Reshaping a nanobody loop against a bacterial STAS domain protein

The target is a bacterial protein containing a STAS domain. The site of interest centers on beta strands near the beginning of its chain, together with neighboring loops and one face of a helix.

Target sequence: MKIMLTIKIENNAEALILHCAGRIVAGEEVASLKAAVLCHQDRKVVVLDLANVPMLDGAGMGLLAFLAGWTRVVGTRLKIANPSRQVRELLELTNLDSVLEIWFCEAATDDISHPAAVSGHSRHLAARVHG

The binder is a nanobody, a single antibody domain of 124 residues, which meets the site through its third binding loop, CDR3.

Starting sequence: QVQLVESGGGSVQAGGSLRLSCAASGSGFRLNYMAWFRQAPGKGREGVAVIYNGEPYYDAVKGRFTISQDNAKNTLYLQMNSLKPEDTAMYYCAAVKGEVINPSTPAPGLYDYWGQGTQVTVSS

Predicted starting complex, target first:
């Protein structure tokens, strides 16, 4: 069975950024994302970029809850960037939006990598929108 | 800064072959994850083939196309055999800087660098 989640790792001086595309669902999808975060335990900031993630299931939501707690214990700051409307609604319904730091990049059609103004410490995200 | 330039497109009759090339240029880095995408008129870009560290990982056309890479020349290739009219599209090479986990299905939104495209037209 084909794994429906691809993860691009961007490891720079300011943060570990995991660009996710596909579905964060039970199976190797959740396992590989968990492993990617846990294998970089020395990073002070981890960003999960969900711009290309149209859905999570209950295991995906559980992973986000686990990572929120785990990163707090180990002293890592976890940020969730660019969740889709559907994912944002799930985070709100489960109250995970109250324990996750959620960021939005204001996208220009021709310049998604453009370092737009950000409200937090990260210069890779354009704008912050609270749910 | 990376630049990708495709070449080798053209017109061919069904059953024919073409070889696309993508020359990568820029300073001081190696591309580890590259792919060919195509876009037919009125459709979105779709992945055709993916190569990761010299190994193919995706094949939308069940063996008719072969992706390969020459790291010494910084060039990506797509050998296209047994061409069909439905293969008519603009073909793009794309690359990602850095490491990718589970490179089985290319998602256009993950790719950092894109060429301008080369047109392939297959007539019946």
């Amino acid at each position: 069975m084909k794994i429906m989640l691809t993860i691009k790792i961007e490891n720079n001086a300011e943060a570990l950024i995991l660009h996710c595309a596909g579905r964060i669902v039970a199976g190797e999808e959740v396992a590989s994302l968990k492993a990617a975060v846990l294998c970089h335990q020395d990073r002070k900031v981890v960003v999960l970029d969900l711009a290309n993630v149209p859905m999570l299931d209950g295991a995906g939501m559980g992973l986000l809850a686990f990572l929120a707690g785990w990163t707090r214990v180990v002293g890592t700051r976890l940020k969730i960037a660019n969740p889709s409307r559907q994912v944002r609604e799930l985070l709100e319904l489960t109250n995970l939006d109250s324990v996750l730091e959620i960021w939005f990049c204001e996208a220009a059609t021709d310049d998604i990598s453009h370092p737009a103004a950000v409200s937090g410490h990260s210069r890779h995200l354009a704008a912050r929108v609270h749910g | 800064q990376v630049q990708l330039v495709e070449s080798g497109g053209g017109s061919v009759q069904a059953g024919g072959s073409l070889r696309l090339s993508c020359a990568a240029s820029g300073s001081g880095f190696r591309l580890n994850y590259m792919a060919w995408f195509r876009q037919a008129p009125g459709k979105g870009r779709e992945g055709v083939a993916v190569i990761y560290n010299g190994e193919p990982y995706y094949d939308a056309v069940k063996g008719r196309f072969t992706i390969s890479q020459d790291n010494a020349k910084n060039t990506l290739y797509l050998q296209m055999n047994s061409l069909k009219p439905e293969d008519t599209a603009m073909y793009y090479c794309a690359a990602v800087k850095g490491e990718v986990i589970n490179p089985s299905t290319p998602a256009p939104g993950l790719y950092d660098y894109w060429g301008q495209g080369t047109q392939v037209t297959v007539s019946s």

Residues are numbered sequentially along each chain, without an antibody numbering scheme. Each step makes one swap in the CDR3 of the working design, the best version so far, and is judged against it. None of these binders has been made or assayed, so all structures and outcomes are predictions.

We begin by changing leucine 110 to valine, which comes out behind in the prediction. Leu110 rests against the target's Thr6, His19 and Ala21, while its backbone forms a hydrogen bond with the target's Lys8. Valine keeps the bond but loses the packing. It is just as nonpolar in character but one carbon shorter, so it probably cannot reach across these strands. Leucine stays.

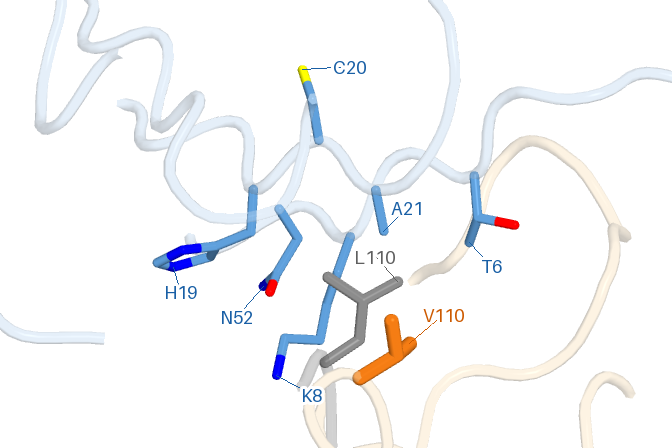
Leucine 110 (gray) to valine (orange), with target residues including Thr6, Lys8, His19 and Ala21 in blue. Each close-up shows one of several predicted models, with close polar atoms joined by dashes; the text goes by what most predictions agree on, which may be fewer bonds.

Next comes lysine 97 to tryptophan, and predicted affinity is about the same. Lys97 only grazes the target's Lys8, and tryptophan finds no lasting contact. A position so loosely involved seems able to take very different chemistry without gaining from it. The working design keeps its lysine.

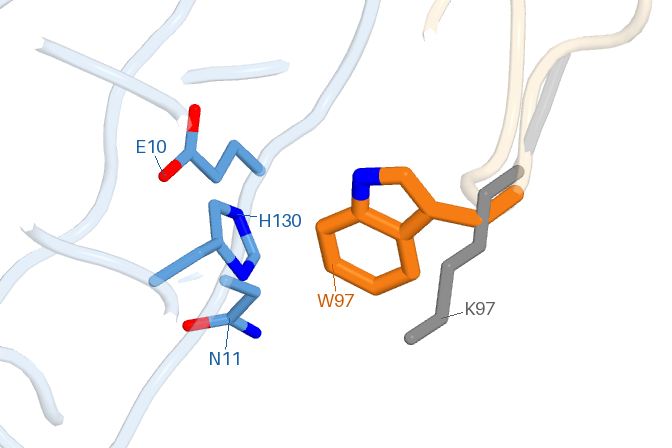
Lysine 97 to tryptophan, shown with the target's Glu10, Asn11 and His130.

Swapping valine 100 to threonine is predicted to be very harmful. Val100 lies against the target's Lys8, whereas the threonine variant cannot be placed on the target with confidence. The two side chains have nearly the same shape, with a hydroxyl replacing a methyl group. Lysine has a long hydrocarbon stem beneath its charged tip, and that stem may need a nonpolar neighbor. The swap is dropped.

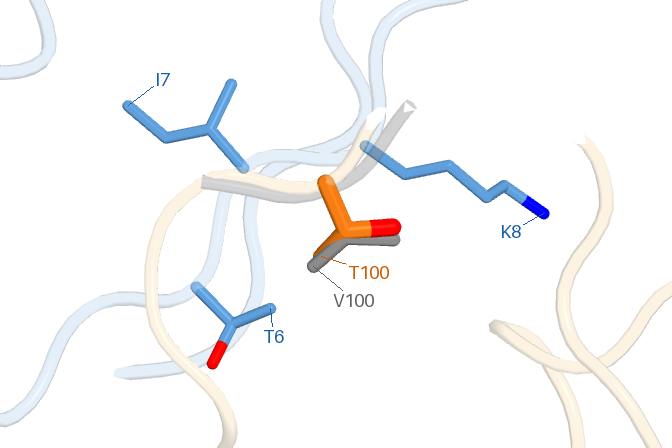
Valine 100 to threonine, beside the target's Thr6, Ile7 and Lys8.

At the same position, valine 100 to glutamate comes out far behind in the prediction. An acid near the target's Lys8 could in principle form a salt bridge, but valine's packing gives way to an uncertain binding arrangement. A nearby opposite charge is apparently no substitute for a compact, greasy contact, and valine remains.

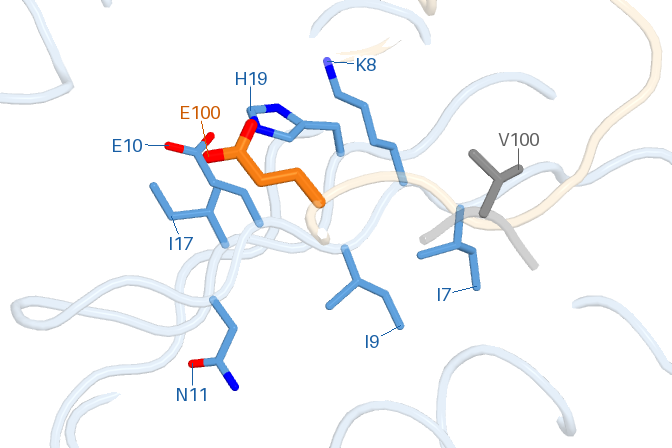
Valine 100 to glutamate, laid onto the earlier design's pose, with target residues including Ile7, Lys8, Ile9 and Glu10.

Changing asparagine 102 to arginine makes the nanobody much less likely to bind, by the model. Asn102 is well connected to the target: it packs against Ile3, hydrogen bonds to Ser32 and the backbone of Leu5, and uses its own backbone to bond with Thr6. With arginine, no reliable complex emerges. A short amide can both donate and accept hydrogen bonds at close range, which a long, positive side chain probably cannot imitate. Asparagine is retained.

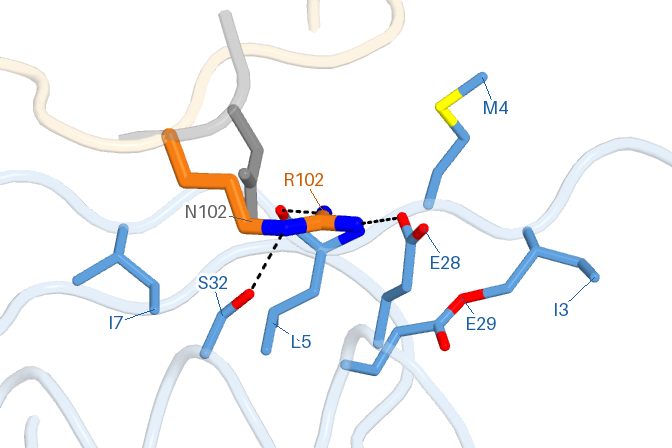
Asparagine 102 to arginine, among target residues including Ile3, Leu5, Glu28 and Ser32.

The following step takes glutamate 99 to leucine, and the result is inferior by the score. Both residues touch the target's Ile9 and share a backbone-to-backbone hydrogen bond with it. Leucine might seem the natural partner for isoleucine, and the unchanged contacts do not explain the loss. Glu99 stays.

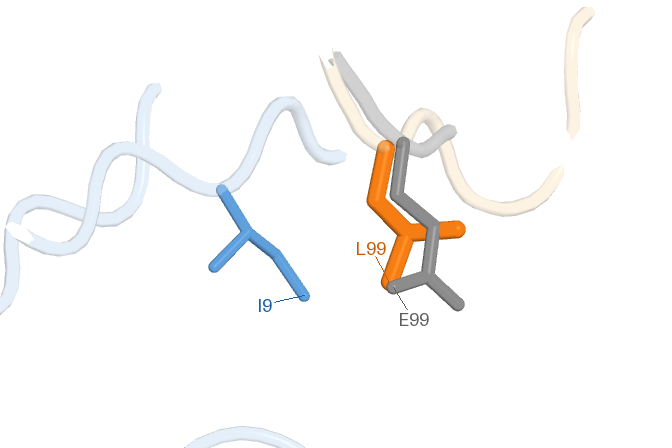
Glutamate 99 to leucine, next to the target's Ile9.

With isoleucine 101 to asparagine, predicted affinity is lower. Ile101 bonds backbone to backbone with the target's Ile7, as paired beta strands do, and leans on the target's Ile9. The asparagine variant has no well-defined placement. Its backbone could still offer the same bond, so the likelier cause is a polar amide where two hydrophobic side chains had met. The working design is unchanged.

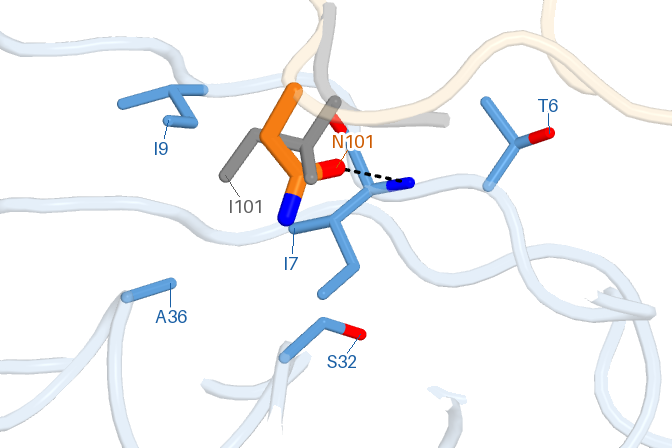
Isoleucine 101 to asparagine, with target residues including Ile7, Ile9, Ser32 and Ala36.

Turning aspartate 112 to threonine gives a design that is far inferior by the score. Asp112 forms a salt bridge with the target's Lys8. Neutral threonine cannot supply that pairing, and the prediction no longer settles on a bound position. This suggests that the charge helps anchor the loop, and aspartate is kept.

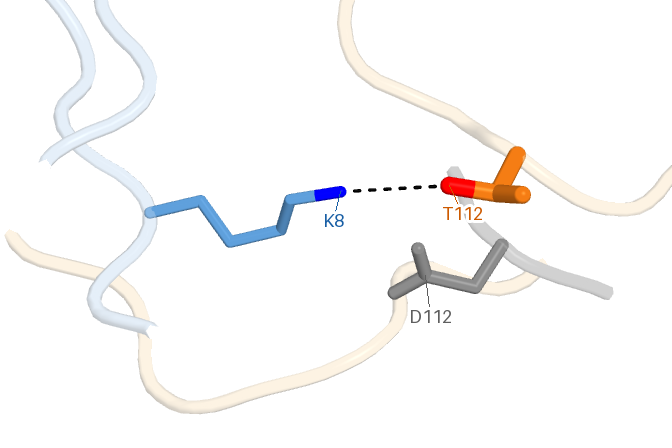
Aspartate 112 to threonine, shown with the target's Lys8.

Another step changes valine 100 to tryptophan, and predicted affinity is much lower. Valine's contact with the target's Lys8 is replaced by no dependable fit at all. Tryptophan offers plenty of hydrophobic surface, but its double ring is probably too bulky here, so size appears to matter along with polarity. The swap is set aside.

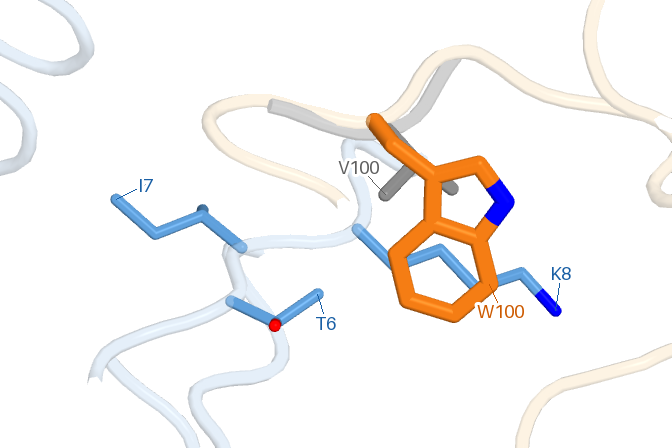
Valine 100 to tryptophan, alongside the target's Thr6, Ile7 and Lys8.

Then valine 100 to aspartate leaves the binder far less likely to bind, by the model. Again, where valine sits against the target's Lys8, the variant yields no trustworthy arrangement. Aspartate is closer to valine's size than glutamate is, but a charged group is costly to shield from water. Together, these substitutions point to a need for a small, nonpolar side chain. The starting sequence is still the working design.

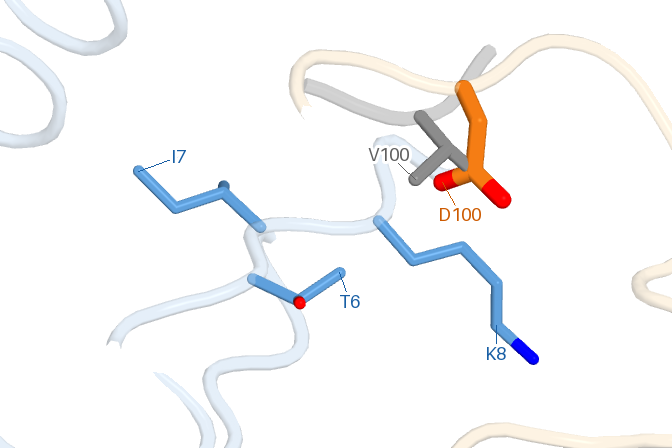
Valine 100 to aspartate, near the target's Thr6, Ile7 and Lys8.

Elsewhere in the loop, threonine 105 to asparagine comes out ahead in the prediction. Thr105 only brushes the target's Thr6. Asn105 forms a hydrogen bond to Thr6 through its backbone and also bonds to the backbone of the target's Ala21. Its neighbors adjust: Ile101 gains packing against the target's Ile7, while Ser104 loses its hydrogen bond to the backbone of the target's Ile3. Threonine branches close to the main chain and restricts its shape, so asparagine may let the loop settle more comfortably. This variant becomes the working design.

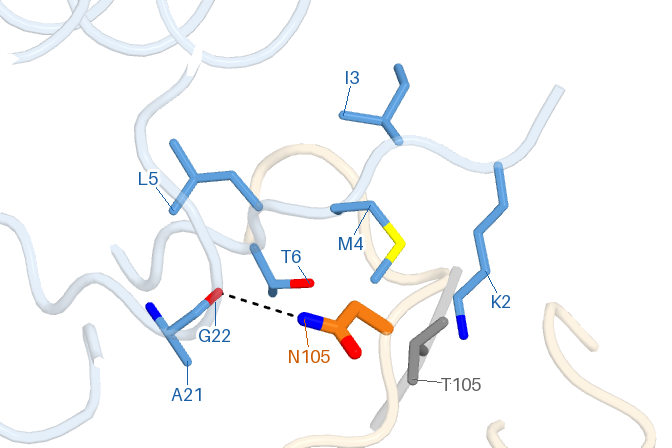
Threonine 105 to asparagine, with target residues including Ile3, Thr6 and Ala21.

On that background, serine 104 to glutamine is predicted to be helpful. Ser104 now has only glancing contact with the target's Lys2 and Ile3, and glutamine merely skims Ile3. No new bond accounts for the gain, so its cause is unclear. Gln104 joins Asn105 in the working design.

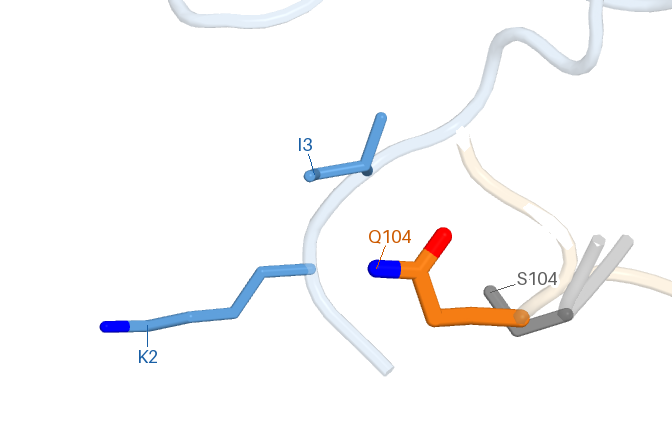
Serine 104 to glutamine, beside the target's Lys2 and Ile3.

Leucine 110 to valine is now tried in the updated loop, where it is far inferior by the score. Here Leu110 packs against the target's Lys8 as well as Thr6, His19 and Ala21. Valine again preserves only the backbone hydrogen bond to Lys8. The penalty is larger than before, perhaps because there is more packing to lose. Leucine remains.

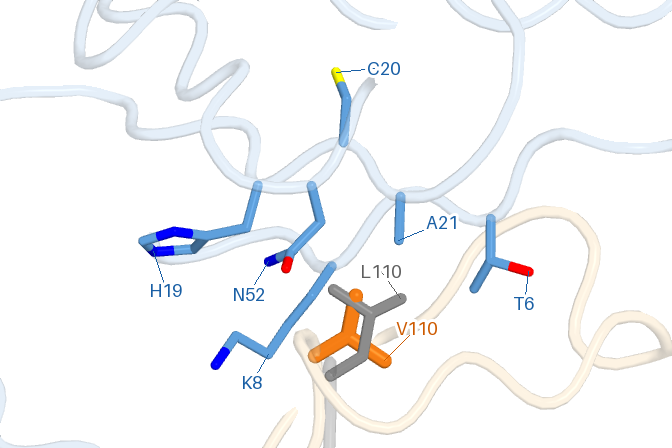
Leucine 110 to valine in the updated loop, with target residues including Thr6, Lys8, His19 and Ala21.

Taking leucine 110 to arginine is predicted to be strongly harmful. Leucine's fit against the target's Thr6, Lys8, His19 and Ala21 gives way to a complex that cannot be modelled with confidence. Arginine has the length that valine lacks, but it would bring a positive charge close to Lys8. The patch seems to need both reach and a nonpolar end, and the swap is discarded.

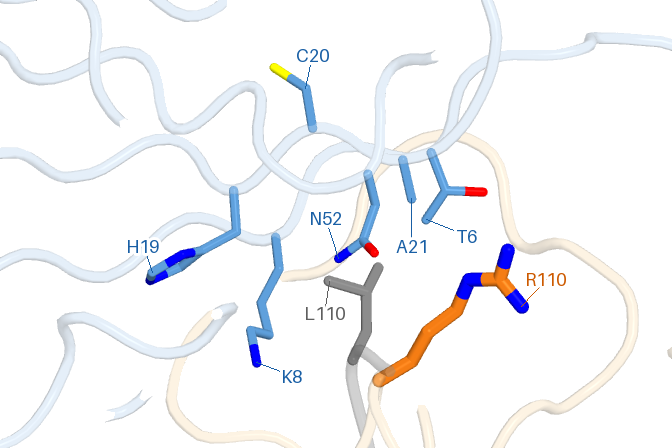
Leucine 110 to arginine, among target residues including Thr6, Lys8, His19 and Ala21.

With asparagine 105 to aspartate, the design comes out far behind in the prediction. Asn105 at this stage retains its backbone hydrogen bond to the target's Thr6, though no longer the one to Ala21. Aspartate trades the Thr6 bond for a salt bridge with the target's Lys2. Meanwhile Gln104 gains a hydrogen bond to the backbone of the target's Ile3, and Ile101 stops packing against the target's Ile7. The new attraction may draw the loop toward Lys2 at the expense of its fit along the strand. Asn105 stays.

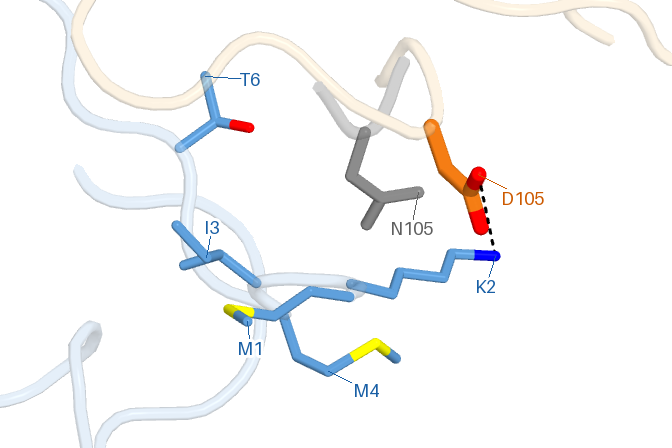
Asparagine 105 to aspartate, with target residues including Lys2, Ile3 and Thr6.

The best design overall carries threonine 105 to asparagine and serine 104 to glutamine. It is far superior to the start by the score, although confidence in its predicted interface is only moderate.

Final sequence: QVQLVESGGGSVQAGGSLRLSCAASGSGFRLNYMAWFRQAPGKGREGVAVIYNGEPYYDAVKGRFTISQDNAKNTLYLQMNSLKPEDTAMYYCAAVKGEVINPQNPAPGLYDYWGQGTQVTVSS

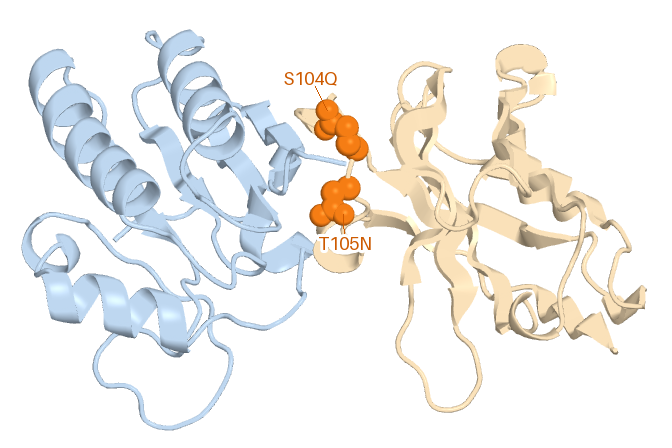
The whole final complex, with the target in pale blue, the binder in pale orange and the changed side chains, Gln104 and Asn105, as orange spheres.

For this target, the predictions favor a CDR3 that runs along the strand from Leu5 to Ile9. The binder's Glu99 and Ile101 pair with its backbone, with hydrophobic Ile101 also covering the target's Ile7 and Ile9, and the short amide of Asn102 ties the strand region to the target's Ser32. Around the target's Lys8, they favor nonpolar packing from Val96, a compact Val100 and the longer Leu110, with a negative Asp112 to meet the charge. Of these, Val96 is never varied, and Val100 is probed only in the starting loop and is not a clear contact in the final model. Neutral amides are preferred at binder positions 104 and 105.

The changes to avoid in the binder, by the same predictions, are polarity or bulk at 100, a polar residue at 101, arginine at 102, a shorter or positive side chain at 110, and loss of the acid at 99 or 112. Aspartate at 105 is also disfavored despite its salt bridge: a close fit along the strand appears to be worth more than an extra charge pair at the edge of the site.